The target was a bacterial protein of the nuclear transport factor 2 family, and the binder was an antibody Fv.

Target sequence: MYKIITFLFVLMAFTVNLSAKPATNADLIKSNVIAMWAAVEKGDVEEYLKYVHDDYTVFGESDTYLQSGKDKERASYADYLMRAKNVRTFMHQPEFHIRGNTAWMTYYWTDSGTINGERFTSRGKSTRIFVKENGQWLCIHGHFTAVE

Starting design: VH: DVQLQESGPSLVKPSQTLSLTCSVTGDSVSFYGWSWIRKFPGNRLEYMGYVSSSGKTYYNPSLKSRISITRDTSKNQYYLDLNSVTTEDTATYYCANGNLEYWGQGTLVTVSA VL: DIVLTQSPATLSVTPGNSVSLSCRASQSIEDLLHWYQQKSHESPRLLIKYASERVSGIPSRFSGSGSGTDFTLSINSVETEDFGMYFCQQDMLDPLTFGGGTKLEIK

Predicted structure:
């Protein structure tokens, strides 16, 4: 099946030609966060955890205290996804700060879903910290703040 | 490869407590939520409740305070206790994971004097 | 509680023919409707989740459709291994509830 590949190729070639460089560390980190959210939206907790460092810690938007460990993160998302259905999350205005093998990013997010028959929508802001180990950027810390 | 297996008595007398065990292999009981479901004679299915990955419980209001779901993470098992049973509690009991994708084989429990 | 009403209660079909099974909810459950098959002496087997998403390993002759209150499980060209009970289940409100089932049997 031969399609209008020339149009797509021209657009892709123009974009690639302007950027003339491999994916940046910021591109890789953003891709990882998007993949993490895609996994959550599919209910795939183990796929989400592939991007999470063993030493992960988080201040979640509803947490009074710091949550520590990959196993606790697994349990937290399993509890959430047992209750929340049709979850969708969008990232806004990401900014990246790379310092060698350490990085942090800030962004705003909006999400929606259904819990026990009620639609929810929420928005917030987050900081995530990443470390690069064995060629891979892993999320080692998150801080989530809900915004009204 | 999650597998669930129910075990416990097949016969219980009225007014006693029905106690069942679900043994889980291929995953940790502490990582996910786990459910109990029963099927009455006549093919009616009833969701009984769950224990979440953090240890929180939900029980169907139809069972009120008669039901308890607990777990033992060191044995990788979770449990059903149903108090004060009557003949109307005769059913096949299933354990299953939280999203009801993987089910045990079921165990028939008869409540009879 | 959300009541799921399945119809017909029994459906007799000659293998090779196609059938549709109905599930109606007492209130909107969006797409939070799942379909199970249970053959004699077996545990329930999840076929379709979220009204229309076929579970990995389920034959393509099974399909689901609908949203809101009206849902359909379709079996295209029924095979002899398809006979048994079919249940719908809602995942919208606690407690989770099941339909009364449709028995699919050989005509």

The site combined helical residues (Glu46 and a stretch from Asp71 to Arg83) with the strand residue Thr114 and the loop residues Lys85, Asn86, Asn116 and Gly117. Binder residues carry H: or L: for the heavy or light chain, target residues have no prefix, and numbering is sequential along each chain rather than by an antibody scheme. All structures were generated by modelling, and effects on binding were predicted from them rather than measured. Each mutant was made from the best design so far and compared with it.

The first mutant was L:L32Y+L:D94K. In CDR-L1, L:Leu32 had rested against Lys85; in CDR-L3, L:Asp94 had formed a salt bridge with Arg83, and had packed against Asn116 and hydrogen-bonded to it through the backbone. Predicted binding was far weaker, and the starting design was retained. No reliable pose emerged. A lysine facing Arg83 would replace attraction with repulsion, but the pair could not show which substitution was responsible.

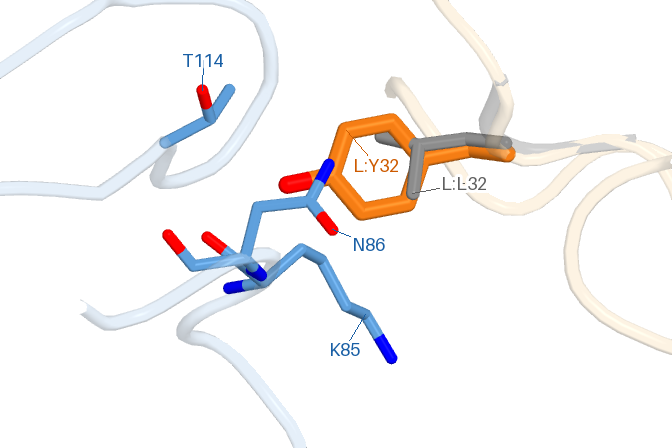
L:L32Y laid onto the earlier pose near Lys85, Asn86 and Thr114, with the old side chain gray, the new one orange and target residues blue. Throughout, dashed lines are the polar contacts of just the one model drawn; the discussion ignores those that don't recur across predictions.

L:D31K replaced the CDR-L1 aspartate that hydrogen-bonded to Asn86. It weakened predicted binding greatly and was dropped. The complex could not be modelled with confidence; lysine was perhaps too long for that bond, and may have brought positive charge too near Lys85.

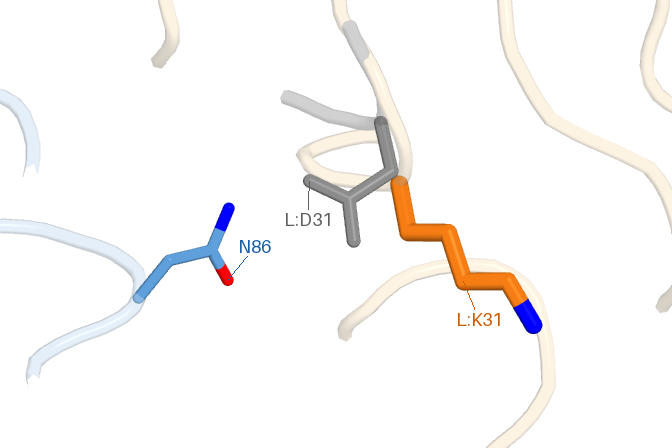
L:D31K beside Asn86.

L:L32Y was then tested alone, changing only the leucine against Lys85. Again predicted binding was far weaker, with no dependable pose, and the leucine stayed. The tyrosine was therefore damaging without L:D94K, possibly because a rigid ring did not fit the space beside Lys85.

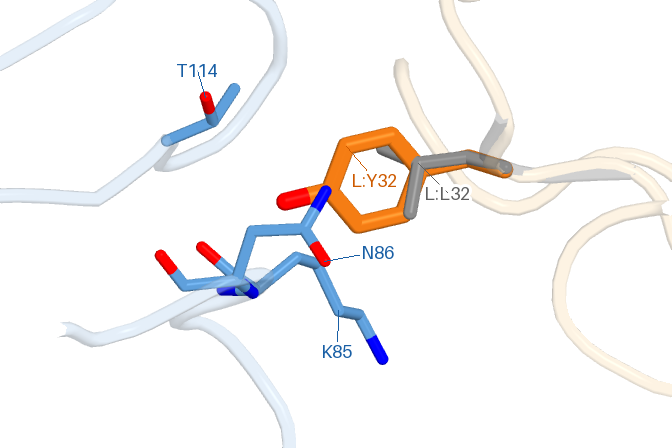
L:L32Y laid onto the earlier pose near Lys85, Asn86 and Thr114.

L:D31N exchanged the aspartate bonded to Asn86 for its amide. Predicted binding was stronger, and this became the best design so far. L:Asn31 kept the hydrogen bond, so the contacts alone did not explain the gain. A neutral side chain of the same size may cost less to withdraw from water, and can donate hydrogen bonds as well as accept them.

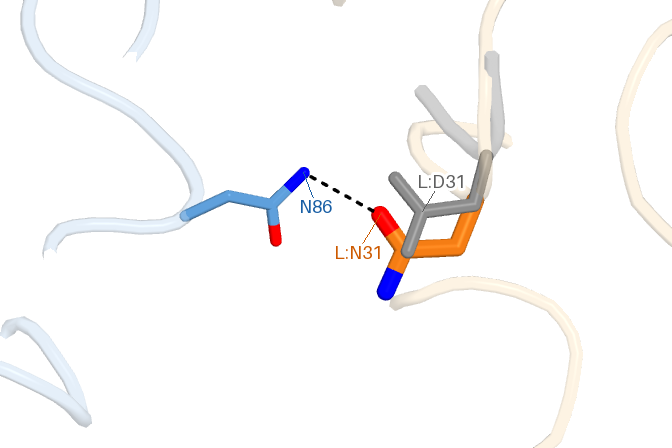
L:D31N beside Asn86.

The next mutant was H:Y32R+L:L93F. H:Tyr32, in CDR-H1, had hydrogen-bonded to Glu46 and packed against Val45, Glu46, Arg74 and Ala78, while L:Leu93, in CDR-L3, had touched Asn116. Together the substitutions strengthened predicted binding, and both were carried forward. H:Arg32 traded the tyrosine's contacts for a salt bridge with Glu46, and L:Phe93 lay against Gly117. Charge pairing could have helped, as could a flat ring covering the backbone that glycine leaves exposed, but neither was isolated.

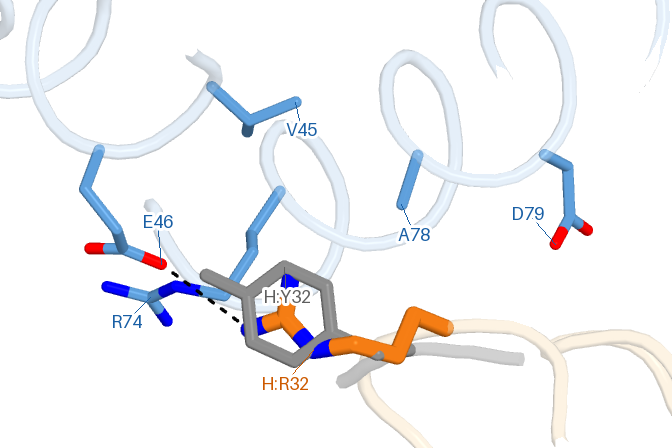
H:Y32R among Val45, Glu46, Arg74, Ala78 and Asp79.

H:F31L altered the CDR-H1 phenylalanine that packed on Arg74. The mutant had weaker predicted binding and was set aside. Leucine touched both Asp71 and Arg74, but probably could not replace the favorable contact of an aromatic face with arginine.

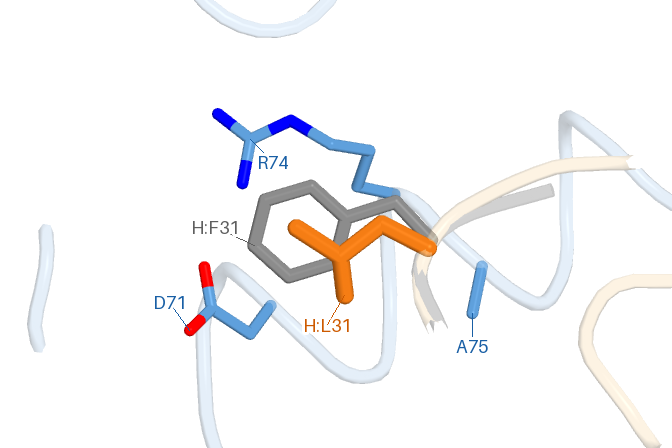
H:F31L near Asp71, Arg74 and Ala75.

H:S52R lengthened a CDR-H2 serine that by then only grazed Asp79. Predicted binding was essentially unchanged, so the serine remained. The arginine packed against Asp79 without forming a salt bridge, while L:Asp91 lost its packing on Lys85. The gain and loss may have cancelled.

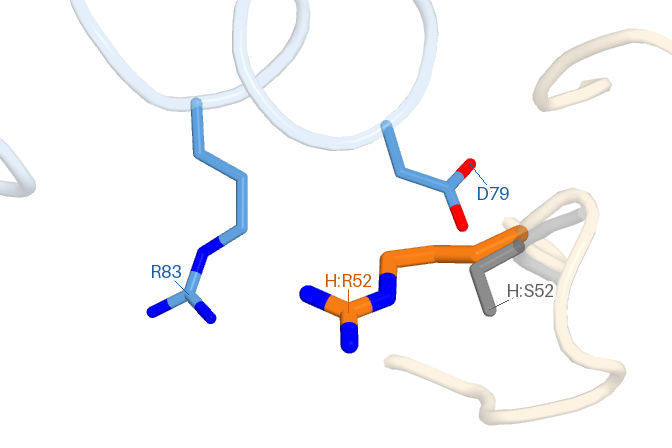
H:S52R near Asp79 and Arg83.

H:Y50I+L:F93W changed the CDR-H2 tyrosine resting on Met82 and the phenylalanine against Gly117. Predicted binding became much weaker, and neither was kept. H:Ile50 still touched Met82, now joined by H:Ser52, and L:Trp93 reached both Asn116 and Gly117, so the contacts gave no clear explanation. Isoleucine may have covered the methionine less well, or tryptophan may have crowded the loop.

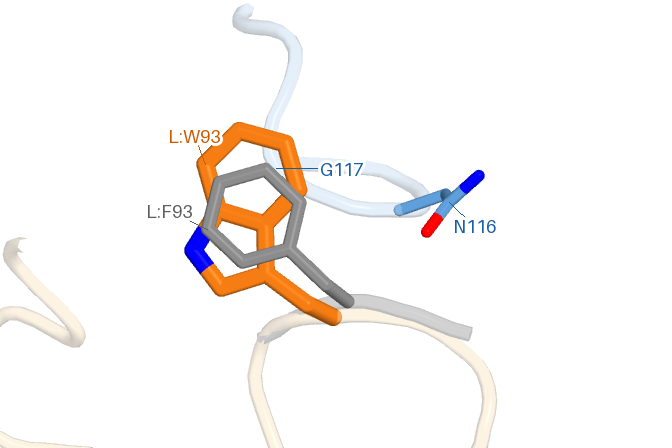
L:F93W beside Asn116 and Gly117.

L:L32F+L:D94E enlarged both the leucine on Lys85 and the aspartate that engaged Arg83 and Asn116. The result was far weaker predicted binding, and the pair was discarded. L:Glu94 preserved the aspartate's contacts, and L:Phe32 packed on Lys85 and Asn86, but L:Asn31 lost its hydrogen bond to Asn86. The ring may have displaced that bond, consistent with the poor result for tyrosine, although the longer glutamate could also have contributed.

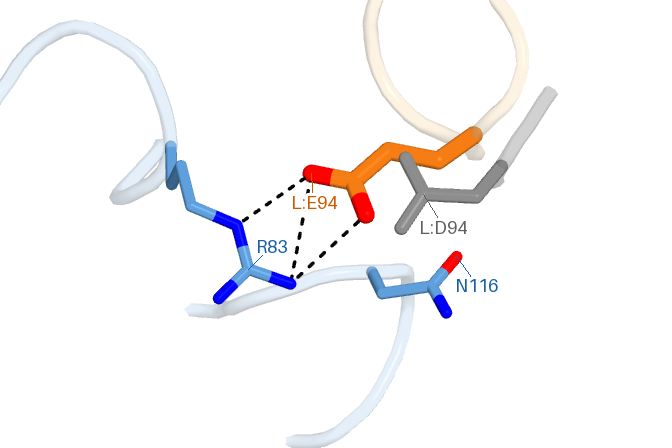
L:D94E beside Arg83 and Asn116.

H:Y50I+H:S53K made both its changes in CDR-H2. H:Tyr50 had packed on Met82; H:Ser53 had sat against Ala75, hydrogen-bonding to its backbone, and had bonded to Asp79 through both side chain and backbone. Far weaker binding was predicted, and the best design so far stood. No credible pose was obtained. Lysine might complement Asp79 in charge but probably lacked room against the helix, and the isoleucine's share of the loss remained unknown.

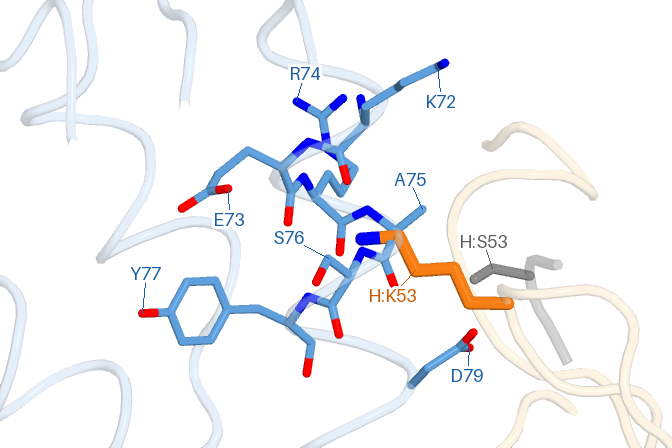
H:S53K laid onto the earlier pose near Lys72, Glu73, Arg74, Ala75, Ser76, Tyr77 and Asp79.

L:D91S removed the CDR-L3 carboxylate that packed against Lys85 and formed a salt bridge with it. This substitution made predicted binding far weaker and was not retained. The model gave no trustworthy arrangement, suggesting that the salt bridge was an anchor for which a short, neutral hydroxyl could not substitute.

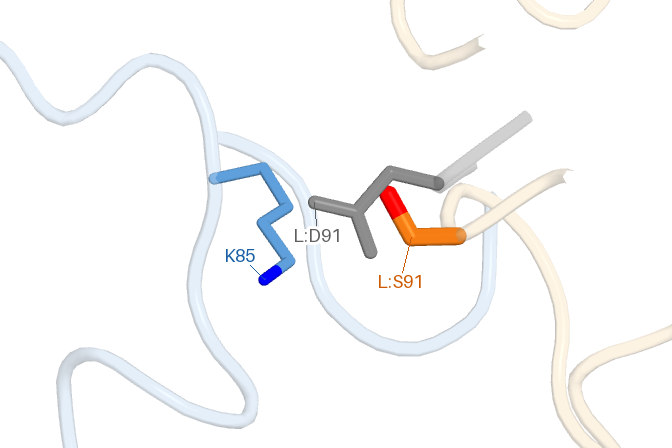
L:D91S beside Lys85.

H:S53W placed tryptophan where serine had bonded to Ala75 and Asp79. Predicted binding was much weaker, and the serine was kept. As with the lysine-containing mutant, the pose was uncertain. A bulky ring would remove the hydroxyl's bonds and probably push the loop away from the helix.

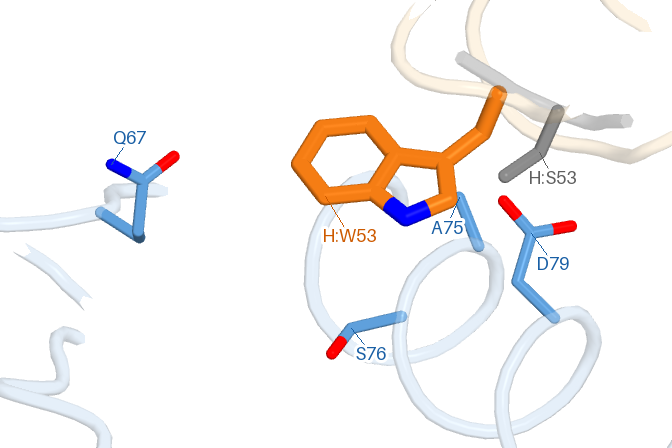
H:S53W near Gln67, Ala75, Ser76 and Asp79.

H:R32D reversed the charge of the arginine paired with Glu46. The reversal gave far weaker predicted binding and was abandoned. No convincing complex formed in the model, plausibly because aspartate repelled Glu46, which both tyrosine and arginine had been able to engage.

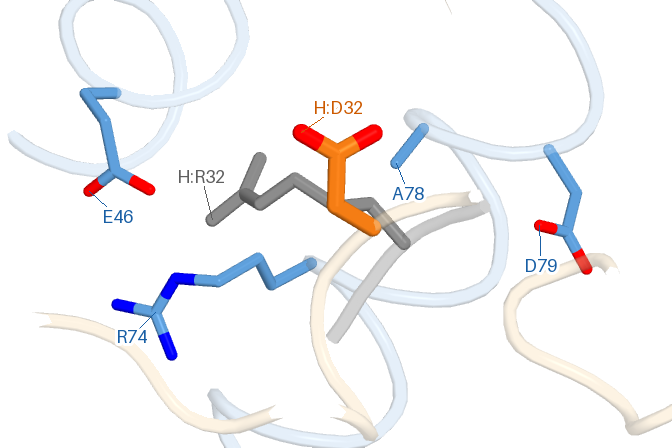
H:R32D laid onto the earlier pose near Glu46, Arg74, Ala78 and Asp79.

H:F31V+H:Y50W shrank the residue on Arg74 and enlarged the one on Met82. With weaker predicted binding, this mutant was passed over. H:Val31 touched Asp71 and Arg74, and H:Trp50 still met Met82, but the salt bridge between L:Asp94 and Arg83 disappeared. Loss of the ring at H:31 may have mattered, as with leucine, or the tryptophan may have disturbed Arg83.

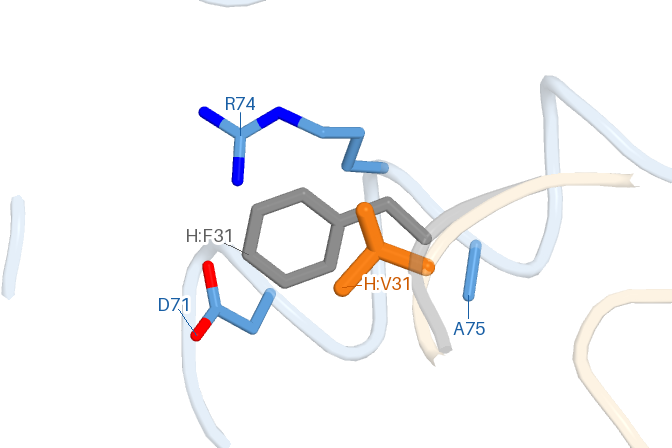
H:F31V near Asp71, Arg74 and Ala75.

H:N99L changed a CDR-H3 asparagine that had made no steady contact with the target. Stronger binding was predicted, and the substitution was adopted. H:Leu99 packed against Met82, so the gain probably came from turning an idle polar position into additional hydrophobic cover for the methionine.

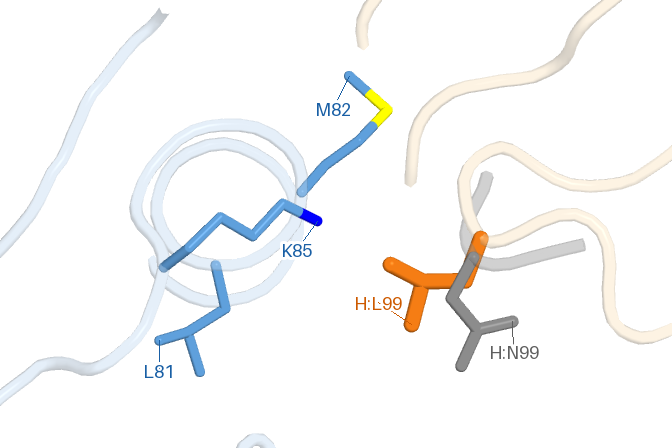
H:N99L near Leu81, Met82 and Lys85.

The best design overall thus carried H:Y32R+H:N99L+L:D31N+L:L93F. Its interface was modelled with confidence, and its predicted binding was far stronger than that of the starting design.

Final design: VH: DVQLQESGPSLVKPSQTLSLTCSVTGDSVSFRGWSWIRKFPGNRLEYMGYVSSSGKTYYNPSLKSRISITRDTSKNQYYLDLNSVTTEDTATYYCANGLLEYWGQGTLVTVSA VL: DIVLTQSPATLSVTPGNSVSLSCRASQSIENLLHWYQQKSHESPRLLIKYASERVSGIPSRFSGSGSGTDFTLSINSVETEDFGMYFCQQDMFDPLTFGGGTKLEIK

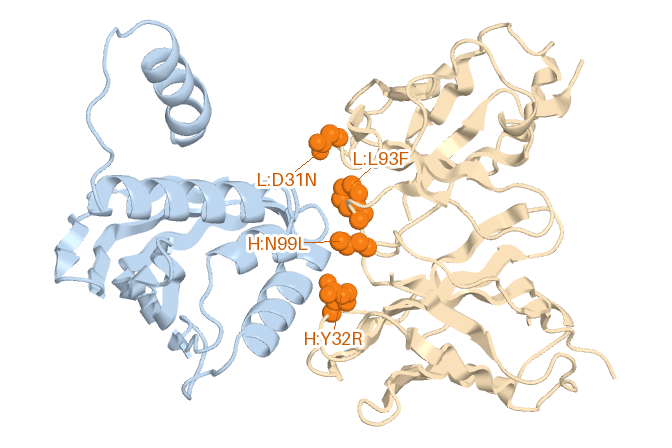
The whole final complex, with the target pale blue, the binder pale orange and side chains that differ from the start shown as orange spheres.

Along the target's helices, the predictions favored an aromatic ring at H:31 against Arg74, a small hydroxyl at H:53 for Ala75 and Asp79, and hydrophobic cover of Met82 by H:Tyr50 and H:Leu99. Glu46 was well served by arginine at H:32, despite the like charge of nearby Arg74, although that substitution was only introduced together with L:Phe93. On the light-chain side, they favored a carboxylate at L:91 and leucine at L:32 for Lys85, and a short neutral amide at L:31 for Asn86. The best design also kept L:Asp94 against Arg83 and Asn116, a backbone hydrogen bond from L:Met92 to Gly117, and L:Phe93 packed on that glycine.

The predictions argued against bulk at H:53 and L:32, an acid at H:32, lysine at L:31, removal of the charge at L:91 and loss of the ring at H:31. Replacements at H:50 and L:94 fared poorly but were tested only in pairs. Overall, the modelled site rewarded complementary charge and closely fitted side chains, and touching more target residues did not by itself make predicted binding stronger.